# Designing a minibinder against an HxlR family regulator

This site on a bacterial HxlR family transcriptional regulator poses a problem of mixed chemistry. Its helices and strands place charged side chains among aromatic and aliphatic ones, next to a proline-rich loop. A binder has to cover the nonpolar surface without taking water away from charges it cannot pair.

Target sequence: MKRMPTSCPAEITLHVIGERWKVVIPWFLLQKTMRFSDLLHSMNGITQKMLTQQLKELERDRIVHRTVYPQVPPKVEYSLTPLGRSLEPIVEAMHRWGD

Starting minibinder, 94 residues: DPYFYSTGKIPDPNDENVEISFELLIPKDYDEDADTVPVSALFGLIDLLDEDGKPYPIDAYTAEVDRSDIDFDGDSFDLSKDTRKSIYEDYLNQ

A model of the two together, with the target as the first chain:
């Protein structure tokens, strides 16, 4: 595995959550497990295509877990992994500052 | 197998360059006396695949569909393009 050097360890954090939606999505998922439609309706200005890309990237980075329940009625849910939940102090601090 | 199965696609009403893919299911034990049938859909974007090359459903929705709009055929069924669009529009407006 090849690792890029950084000037500051915070750059590793920014690689994961350095985009608008990469903080907002974990904020909602800290509150509860959500469906795609729940996130889409909660997040002003995001498109379906954009939310799909963001969730796929967060899943790739092991922040978000996607669960497919294939039985009828089927369900797809998004939740935080343990790694994703460990971002809570950072995400909560950003939310408090923006209040 | 406890389900009738179907597939389909529609253009995304919000982005003409995007197609929505469906996997559709009806439980075989649905209420045959009811005027509507619960049709369950798993949605994805067309050609959106996981790392293993398998479908990547992003959400699911169950709609009540008029029985007269469903064309059962063995273990499968068919819905018109207009009916598939209506299911997706209900999902968007929930």
């Amino acid at each position: 595995m090849k690792r890029m050097p950084t000037s500051c360890p915070a750059e590793i954090t920014l690689h994961v959550i350095g985009e608008r939606w990469k903080v907002v999505i974990p904020w909602f998922l800290l509150q509860k497990t959500m469906r795609f439609s729940d996130l889409l309706h909660s997040m002003n200005g995001i498109t379906q295509k954009m939310l799909t890309q963001q969730l796929k990237e967060l899943e790739r980075d092991r922040i978000v877990h996607r669960t497919v329940y294939p039985q009828v009625p089927p369900k797809v849910e998004y939740s935080l992994t343990p790694l994703g939940r460990s971002l809570e102090p950072i995400v909560e601090a950003m939310h408090r500052w923006g209040d | 197998d406890p389900y009738f199965y179907s597939t389909g696609k529609i253009p995304d009403p919000n982005d003409e360059n995007v197609e929505i893919s469906f996997e559709l299911l009806i439980p075989k034990d649905y209420d045959e006396d009811a005027d509507t049938v619960p049709v369950s859909a798993l949605f994805g974007l067309i050609d959106l695949l996981d790392e293993d090359g398998k479908p990547y459903p992003i959400d699911a929705y169950t709609a009540e569909v008029d029985r007269s709009d469903i064309d059962f055929d063995g273990d499968s069924f068919d819905l018109s393009k207009d009916t598939r669009k209506s299911i997706y529009e209900d999902y968007l407006n929930q």

All structures and binding effects here, however plausible, are computed rather than measured. Each variant is built on and compared with the template, meaning the best design so far, and every substitution is in the binder.

## 1. S40A/Q94R

Predicted affinity is lower with S40A/Q94R. Alanine still rests on target P74, and arginine keeps the hydrogen bond that glutamine makes to target S37. Binder Y56 even adds a hydrogen bond to target R66, so the contacts don't explain the decline.

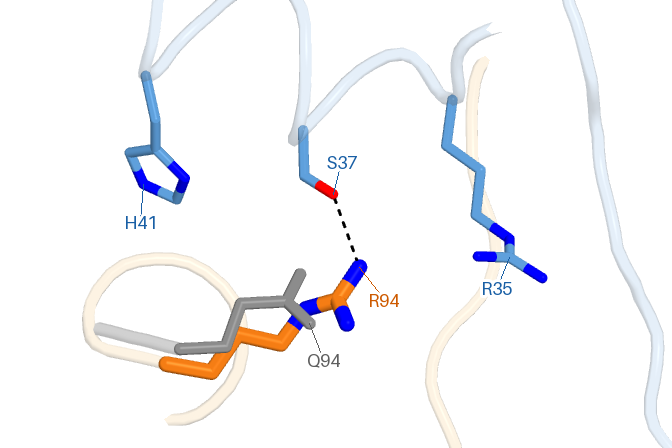
Q94R near target R35, S37 and H41, with the old side chain gray, the new one orange and target residues blue. Only one of the repeated predictions is pictured each time, with dashes for its possible hydrogen bonds; the text counts only contacts that most of the models share.

## 2. L48E/Y88R

L48E/Y88R is predicted to destabilize the complex. Binder L48 lies against target T52 and K56, and glutamate trades that packing for a salt bridge to K56. The backbone hydrogen bond from binder L49 to that lysine also goes, while R88 preserves the bond to target Q48. The ion pair may not repay the lost packing, although either substitution could be responsible.

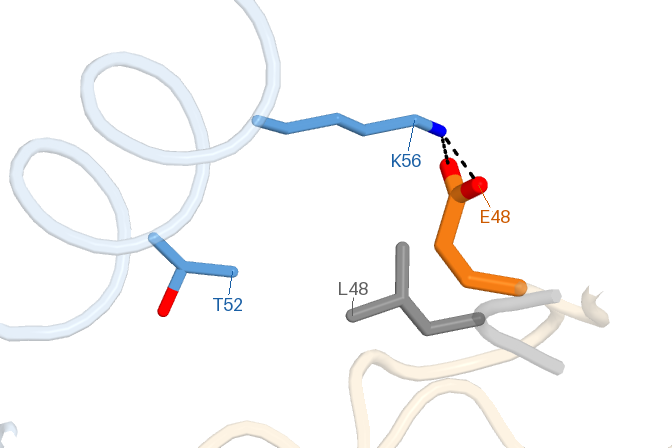
L48E beside target T52 and K56.

## 3. L49N/Y56W

L49N/Y56W is a better predicted binder and becomes the template. Binder Y56 contacts target K56 and R66 and hydrogen bonds to E59. Tryptophan gives up that bond but extends the packing to target T52, L55 and Y78. Binder N49 loses the backbone bond to target K56 and only grazes K49.

Elsewhere, binder V18, S40 and L45 gain packing, while P27 and A60 lose some. The broad indole plausibly suits this patch of nonpolar groups and long charged side chains, but its effect is not separated from that of L49N.

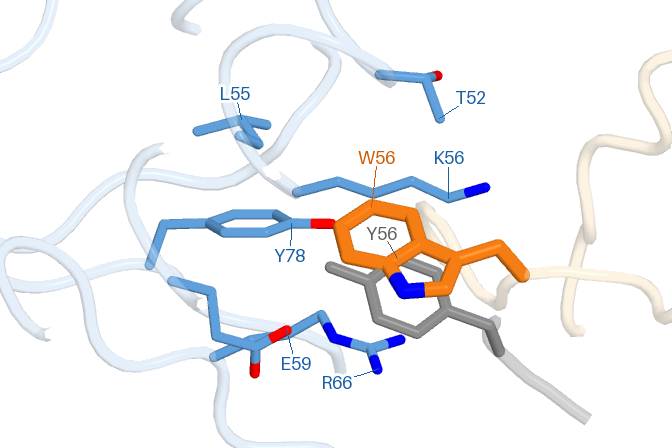
Y56W among target T52, L55, K56, E59, R66 and Y78.

## 4. S40I/W56E

With S40I/W56E, predicted affinity decreases sharply. In the template, S40 touches target P73 and W56 covers the patch around target L55 and Y78. The variant cannot be placed reliably, so its contacts are unknown. Replacing a large ring with a carboxylate near target E59 is a likely cost, and isoleucine may also crowd the proline loop.

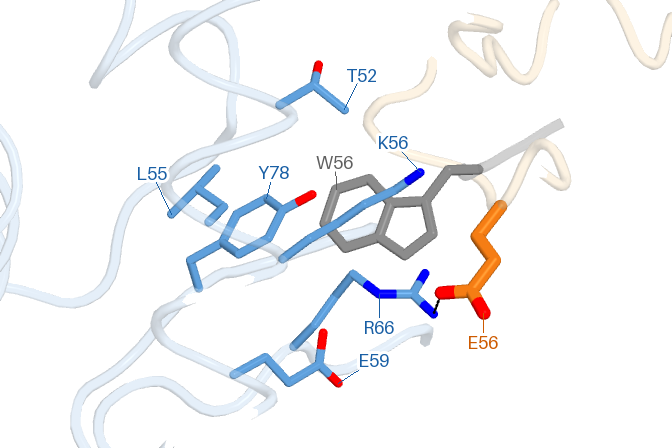
W56E with target T52, L55, K56, E59, R66 and Y78.

## 5. L25F

The modelled interaction gets stronger with L25F, which is carried forward. Leucine, on the binder's second strand, reaches only target V72, whereas phenylalanine spans V72 and P74. Binder Y3 also gains a hydrogen bond to the target V72 backbone. Aromatic faces generally sit well against proline rings, a reasonable explanation for this isolated gain.

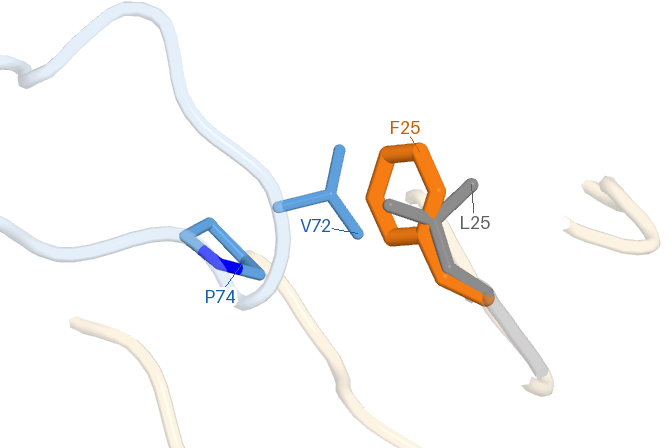
L25F next to target V72 and P74.

## 6. Y3M/D15W

Y3M/D15W is a poorer predicted binder. Methionine stays against target V72 but cannot supply tyrosine's hydrogen bond. At binder loop position 15, tryptophan turns a marginal contact with target K49 into packing on T47 and K49, while binder L45 leaves target Q48. The added surface apparently does not outweigh the costs of the pair.

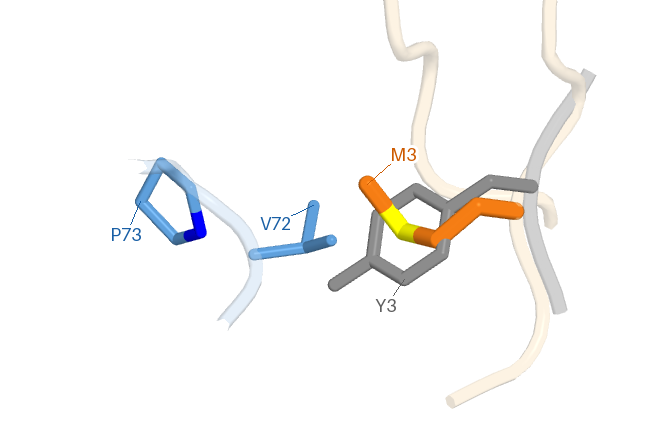
Y3M beside target V72 and P73.

## 7. A60V

A60V is predicted to destabilize the complex substantially. Alanine, on the binder's fourth strand, sits against target P74. Valine loses that contact, though its backbone bonds to target R35, and binder Y3 and F25 now touch target P73. A branched side chain probably does not fit here without shifting the binder against the loop.

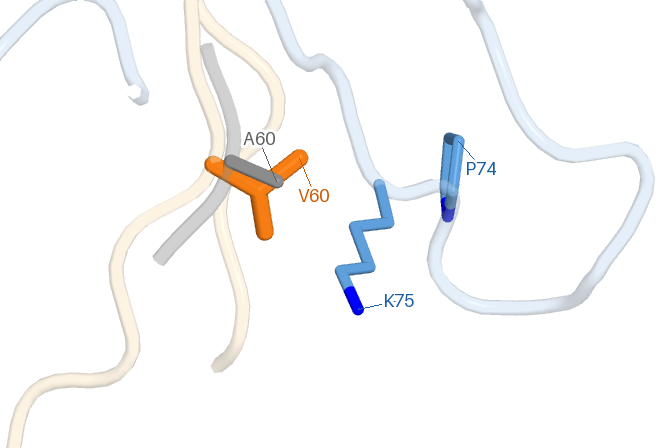
A60V near target P74 and K75.

## 8. W56Y/I58T

W56Y/I58T leaves predicted affinity essentially unchanged, and the template stays. Tyrosine loses target L55 and Y78 but recovers the hydrogen bond to E59. Threonine, like isoleucine, touches target F36 and bonds through its backbone to Y78. Either both substitutions are tolerated or their effects cancel.

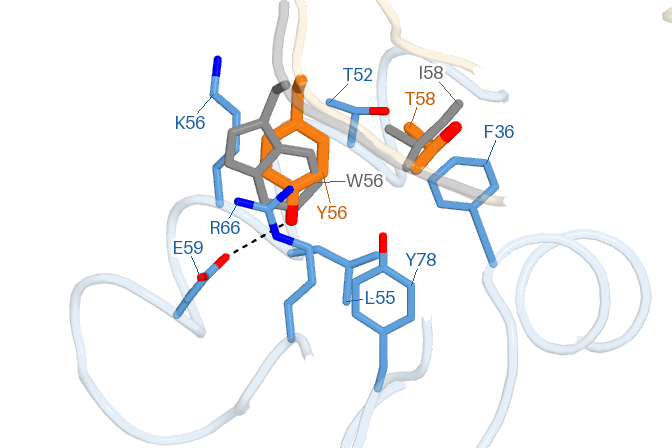
W56Y/I58T among target F36, T52, L55, K56, E59, R66 and Y78.

## 9. I20Q/D47E

Predicted affinity decreases with I20Q/D47E. Glutamate converts a glancing contact with target K49 into a salt bridge, while glutamine brings position 20 just within reach of target Q48. Other contacts appear, but binder Y3 loses its hydrogen bond, and V18 and L45 lose packing on target K49 and Q48, respectively. As in variant 2, a new salt bridge does not guarantee a net gain.

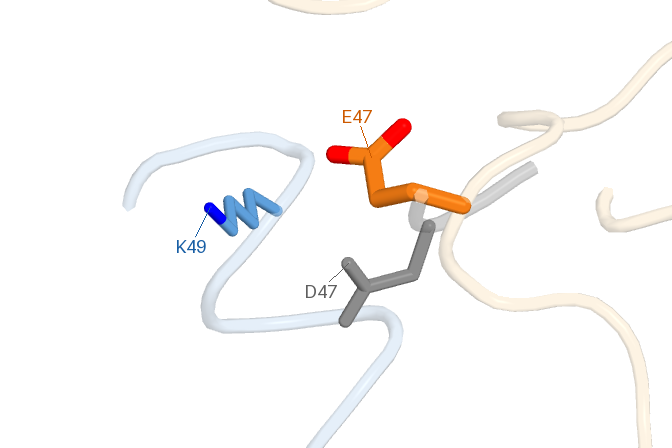
D47E beside target K49.

## 10. I58W/D59H

I58W/D59H weakens the modelled interaction. Tryptophan finds no partners beyond those of isoleucine. Binder D59 lies against target R35 and F36 and hydrogen bonds to both the backbone and side chain of S37, whereas histidine keeps only F36. Losing a well-placed carboxylate is a plausible cause, though binder V18, L45 and Y91 also lose packing.

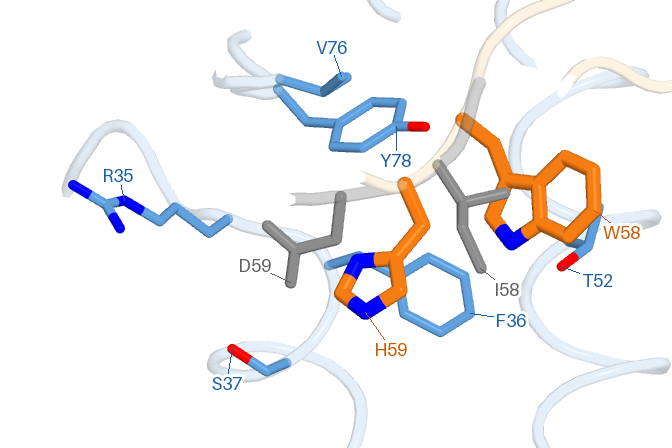
I58W/D59H with target R35, F36, S37, T52, V76 and Y78.

## 11. W56Y/A60S

For W56Y/A60S, predicted affinity is lower. Tyrosine again exchanges target L55 and Y78 for a bond to E59. Serine shifts its packing from target P74 to P73 and hydrogen bonds to R35 and the P74 backbone, while binder Y3 loses its bond to target V72. The new bonds may not cover the cost of desolvating a hydroxyl in a tight space.

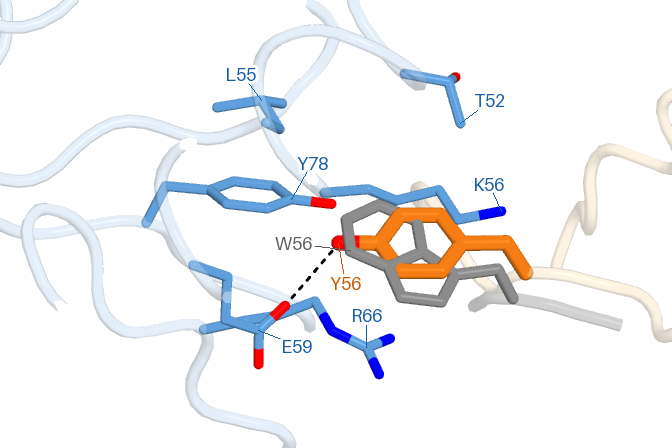
W56Y near target T52, L55, K56, E59, R66 and Y78.

## 12. Y3I

Y3I makes no appreciable difference to predicted affinity and is not kept. Isoleucine maintains contact with target V72 without the hydrogen bond to its backbone. That bond therefore looks dispensable, which suggests that the decline in variant 6 comes from D15W or from methionine's own fit.

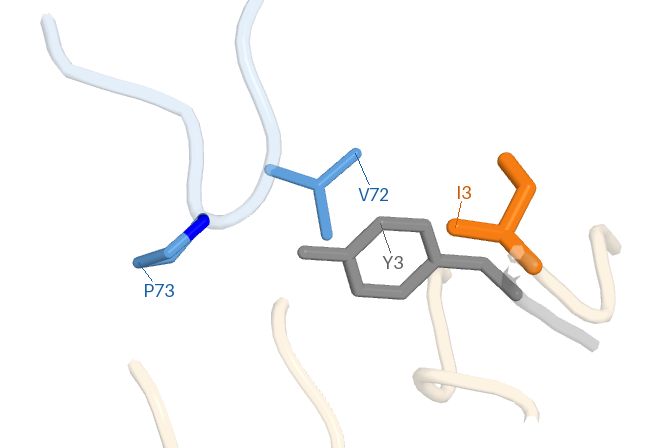
Y3I next to target V72 and P73.

## 13. D15W/W56Y

D15W/W56Y is predicted to destabilize the complex. Binder W15 settles on target K49 and T52, while Y56 bonds to target E59 and R66 but gives up T52, L55 and Y78. Binder V18, L45 and I58 lose packing as P57 and L92 gain some. As in variant 6, a bulky residue 15 may disturb neighbouring contacts.

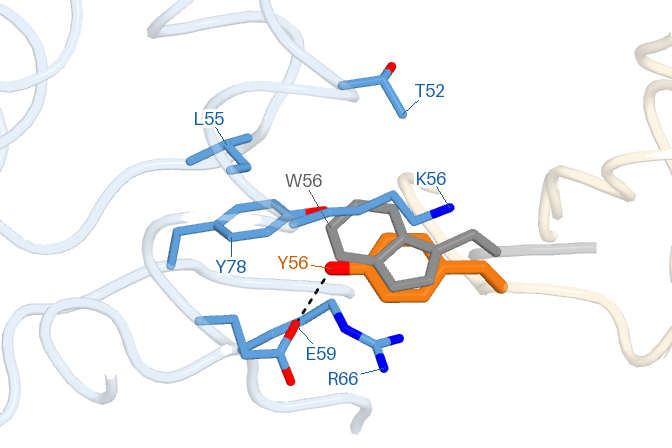
W56Y alongside target T52, L55, K56, E59, R66 and Y78.

## 14. K54N/W56Y

K54N/W56Y is a much poorer predicted binder. Binder loop position 54 has no lasting target contact as either residue. Tyrosine drops target L55 and Y78 and bonds to E59 and R66, and binder Y3 loses its hydrogen bond. Similar changes are tolerated in variants 8 and 12, so the contacts don't account for a drop this large.

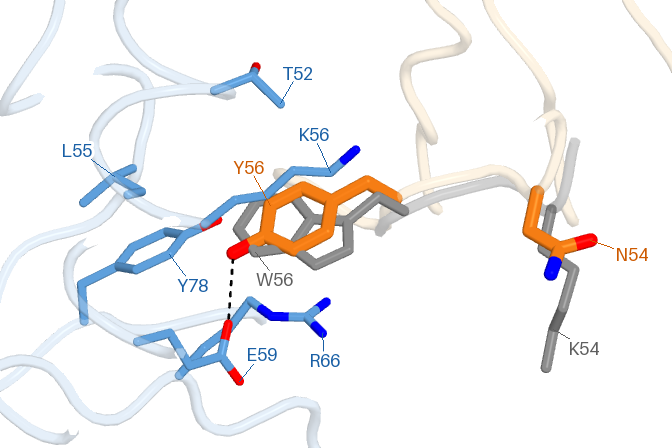
K54N/W56Y with target T52, L55, K56, E59, R66 and Y78.

## 15. N17E/A60L

The modelled interaction gets weaker with N17E/A60L. Binder position 17 loses its faint contact with target K49. Leucine packs against target P73 instead of P74, and binder Y3 and F25 pick up P73 just as they do with A60V. The resemblance suggests crowding at position 60, although N17E may contribute.

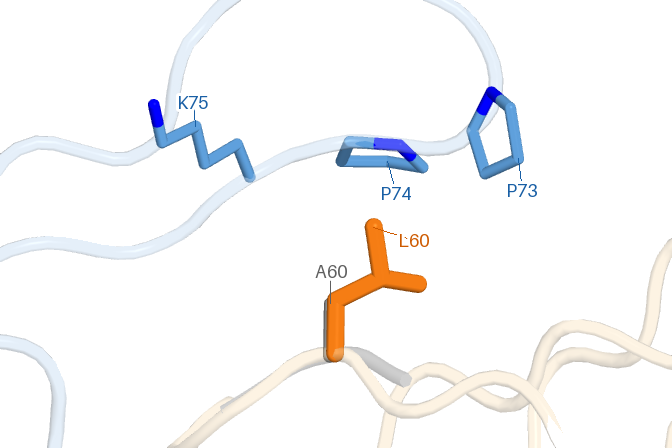
A60L beside target P73, P74 and K75.

## 16. Y88R

Y88R alone lowers predicted affinity. Both side chains, on the binder's helix, only brush target Q48, so the contacts offer no explanation. Extra positive charge may be unwelcome near this basic site, or tyrosine may support the binder's fold. The result also means that L48E cannot simply be blamed for variant 2.

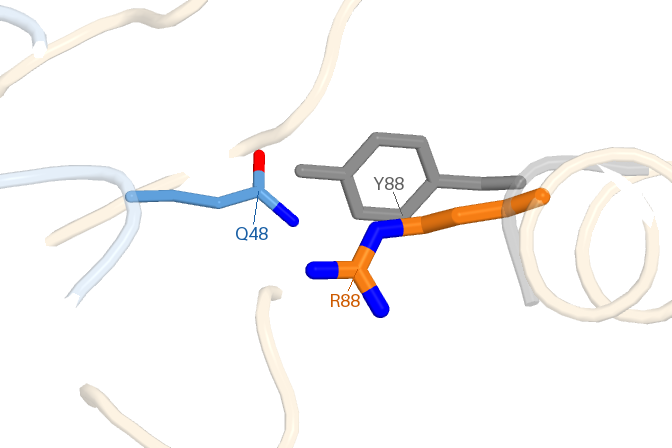
Y88R near target Q48.

## 17. T7G/A41G

T7G/A41G gives a poorer predicted binder. Before and after, position 7 has no persistent target contact and position 41 only skims target P74. Both lie in binder strands, where glycine is usually unfavorable, so a looser sheet is a possible cause.

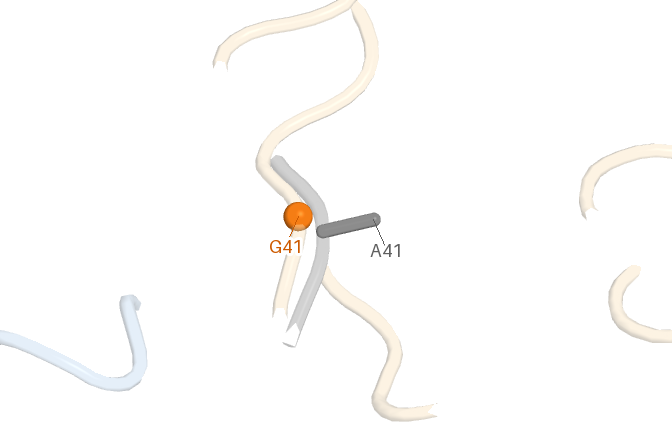
A41G, with no target residue close enough to be drawn.

## 18. N17D/A41V

N17D/A41V is predicted to stabilize the complex and becomes the template. Positions 17 and 41 remain at the fringes of target K49 and P74, respectively, so direct contacts don't explain the gain. Aspartate may attract the lysine from a distance, and valine may firm up its strand, but neither is tested alone.

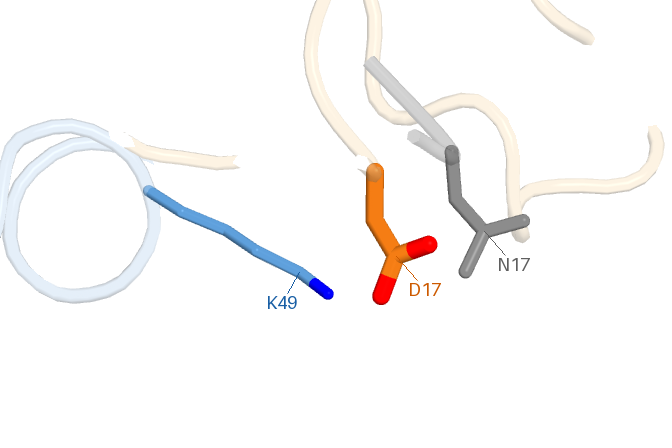
N17D near target K49.

## 19. W56Y/A60S

On the updated template, W56Y/A60S decreases predicted affinity steeply. As in variant 11, tyrosine trades target L55 and Y78 for E59, and serine moves its packing to target P73 while adding hydrogen bonds to R35 and the P74 backbone. The larger penalty suggests that the pair's cost depends on its background, perhaps because binder V41 borders the same target loop.

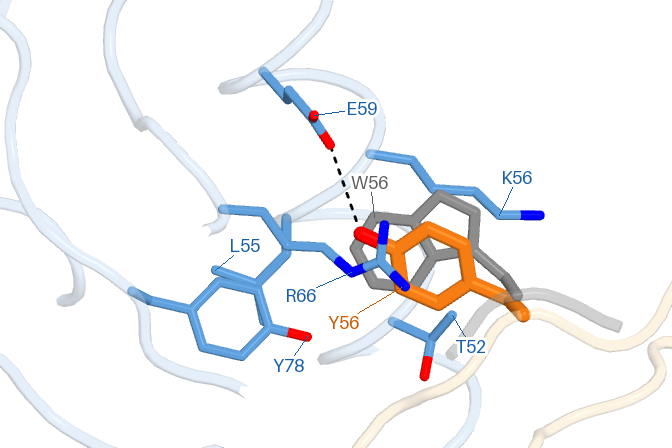
W56Y among target T52, L55, K56, E59, R66 and Y78.

## The resulting design and what the predictions favor

The best design is variant 18, which carries N17D/L25F/A41V/L49N/Y56W and has far higher predicted affinity than the start.

Final sequence: DPYFYSTGKIPDPNDEDVEISFELFIPKDYDEDADTVPVSVLFGLIDLNDEDGKPWPIDAYTAEVDRSDIDFDGDSFDLSKDTRKSIYEDYLNQ

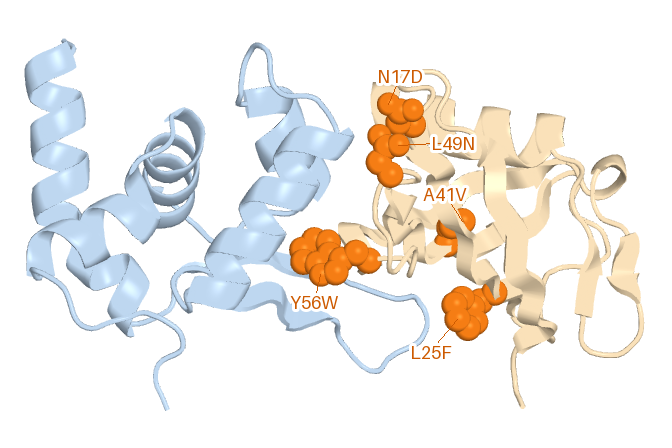
The whole final complex, with the target pale blue, the binder pale orange and side chains that differ from the start as orange spheres.

The modelled interface centres on the binder's fourth strand, where P57, I58 and A60 make backbone hydrogen bonds to target R66, Y78 and R35, respectively. The predictions favor an aromatic at binder position 56, with tryptophan covering the most surface, although tyrosine holds level alongside I58T. They also favor aspartate at 59, facing target R35 and S37, and alanine at 60, against target P74.

Along the target's V72 to P74 loop, the predictions favor nonpolar cover from binder F25, supported by L42 and either tyrosine or isoleucine at position 3. At the edges, they favor keeping binder Y88 and including D17 and V41 together.

They argue against enlarging binder position 60 or placing arginine at 88. On the less direct evidence of paired substitutions, they also disfavor glutamate at 56, tryptophan at 15, asparagine at 54, glycine in the strands, and salt bridges gained at the expense of existing packing.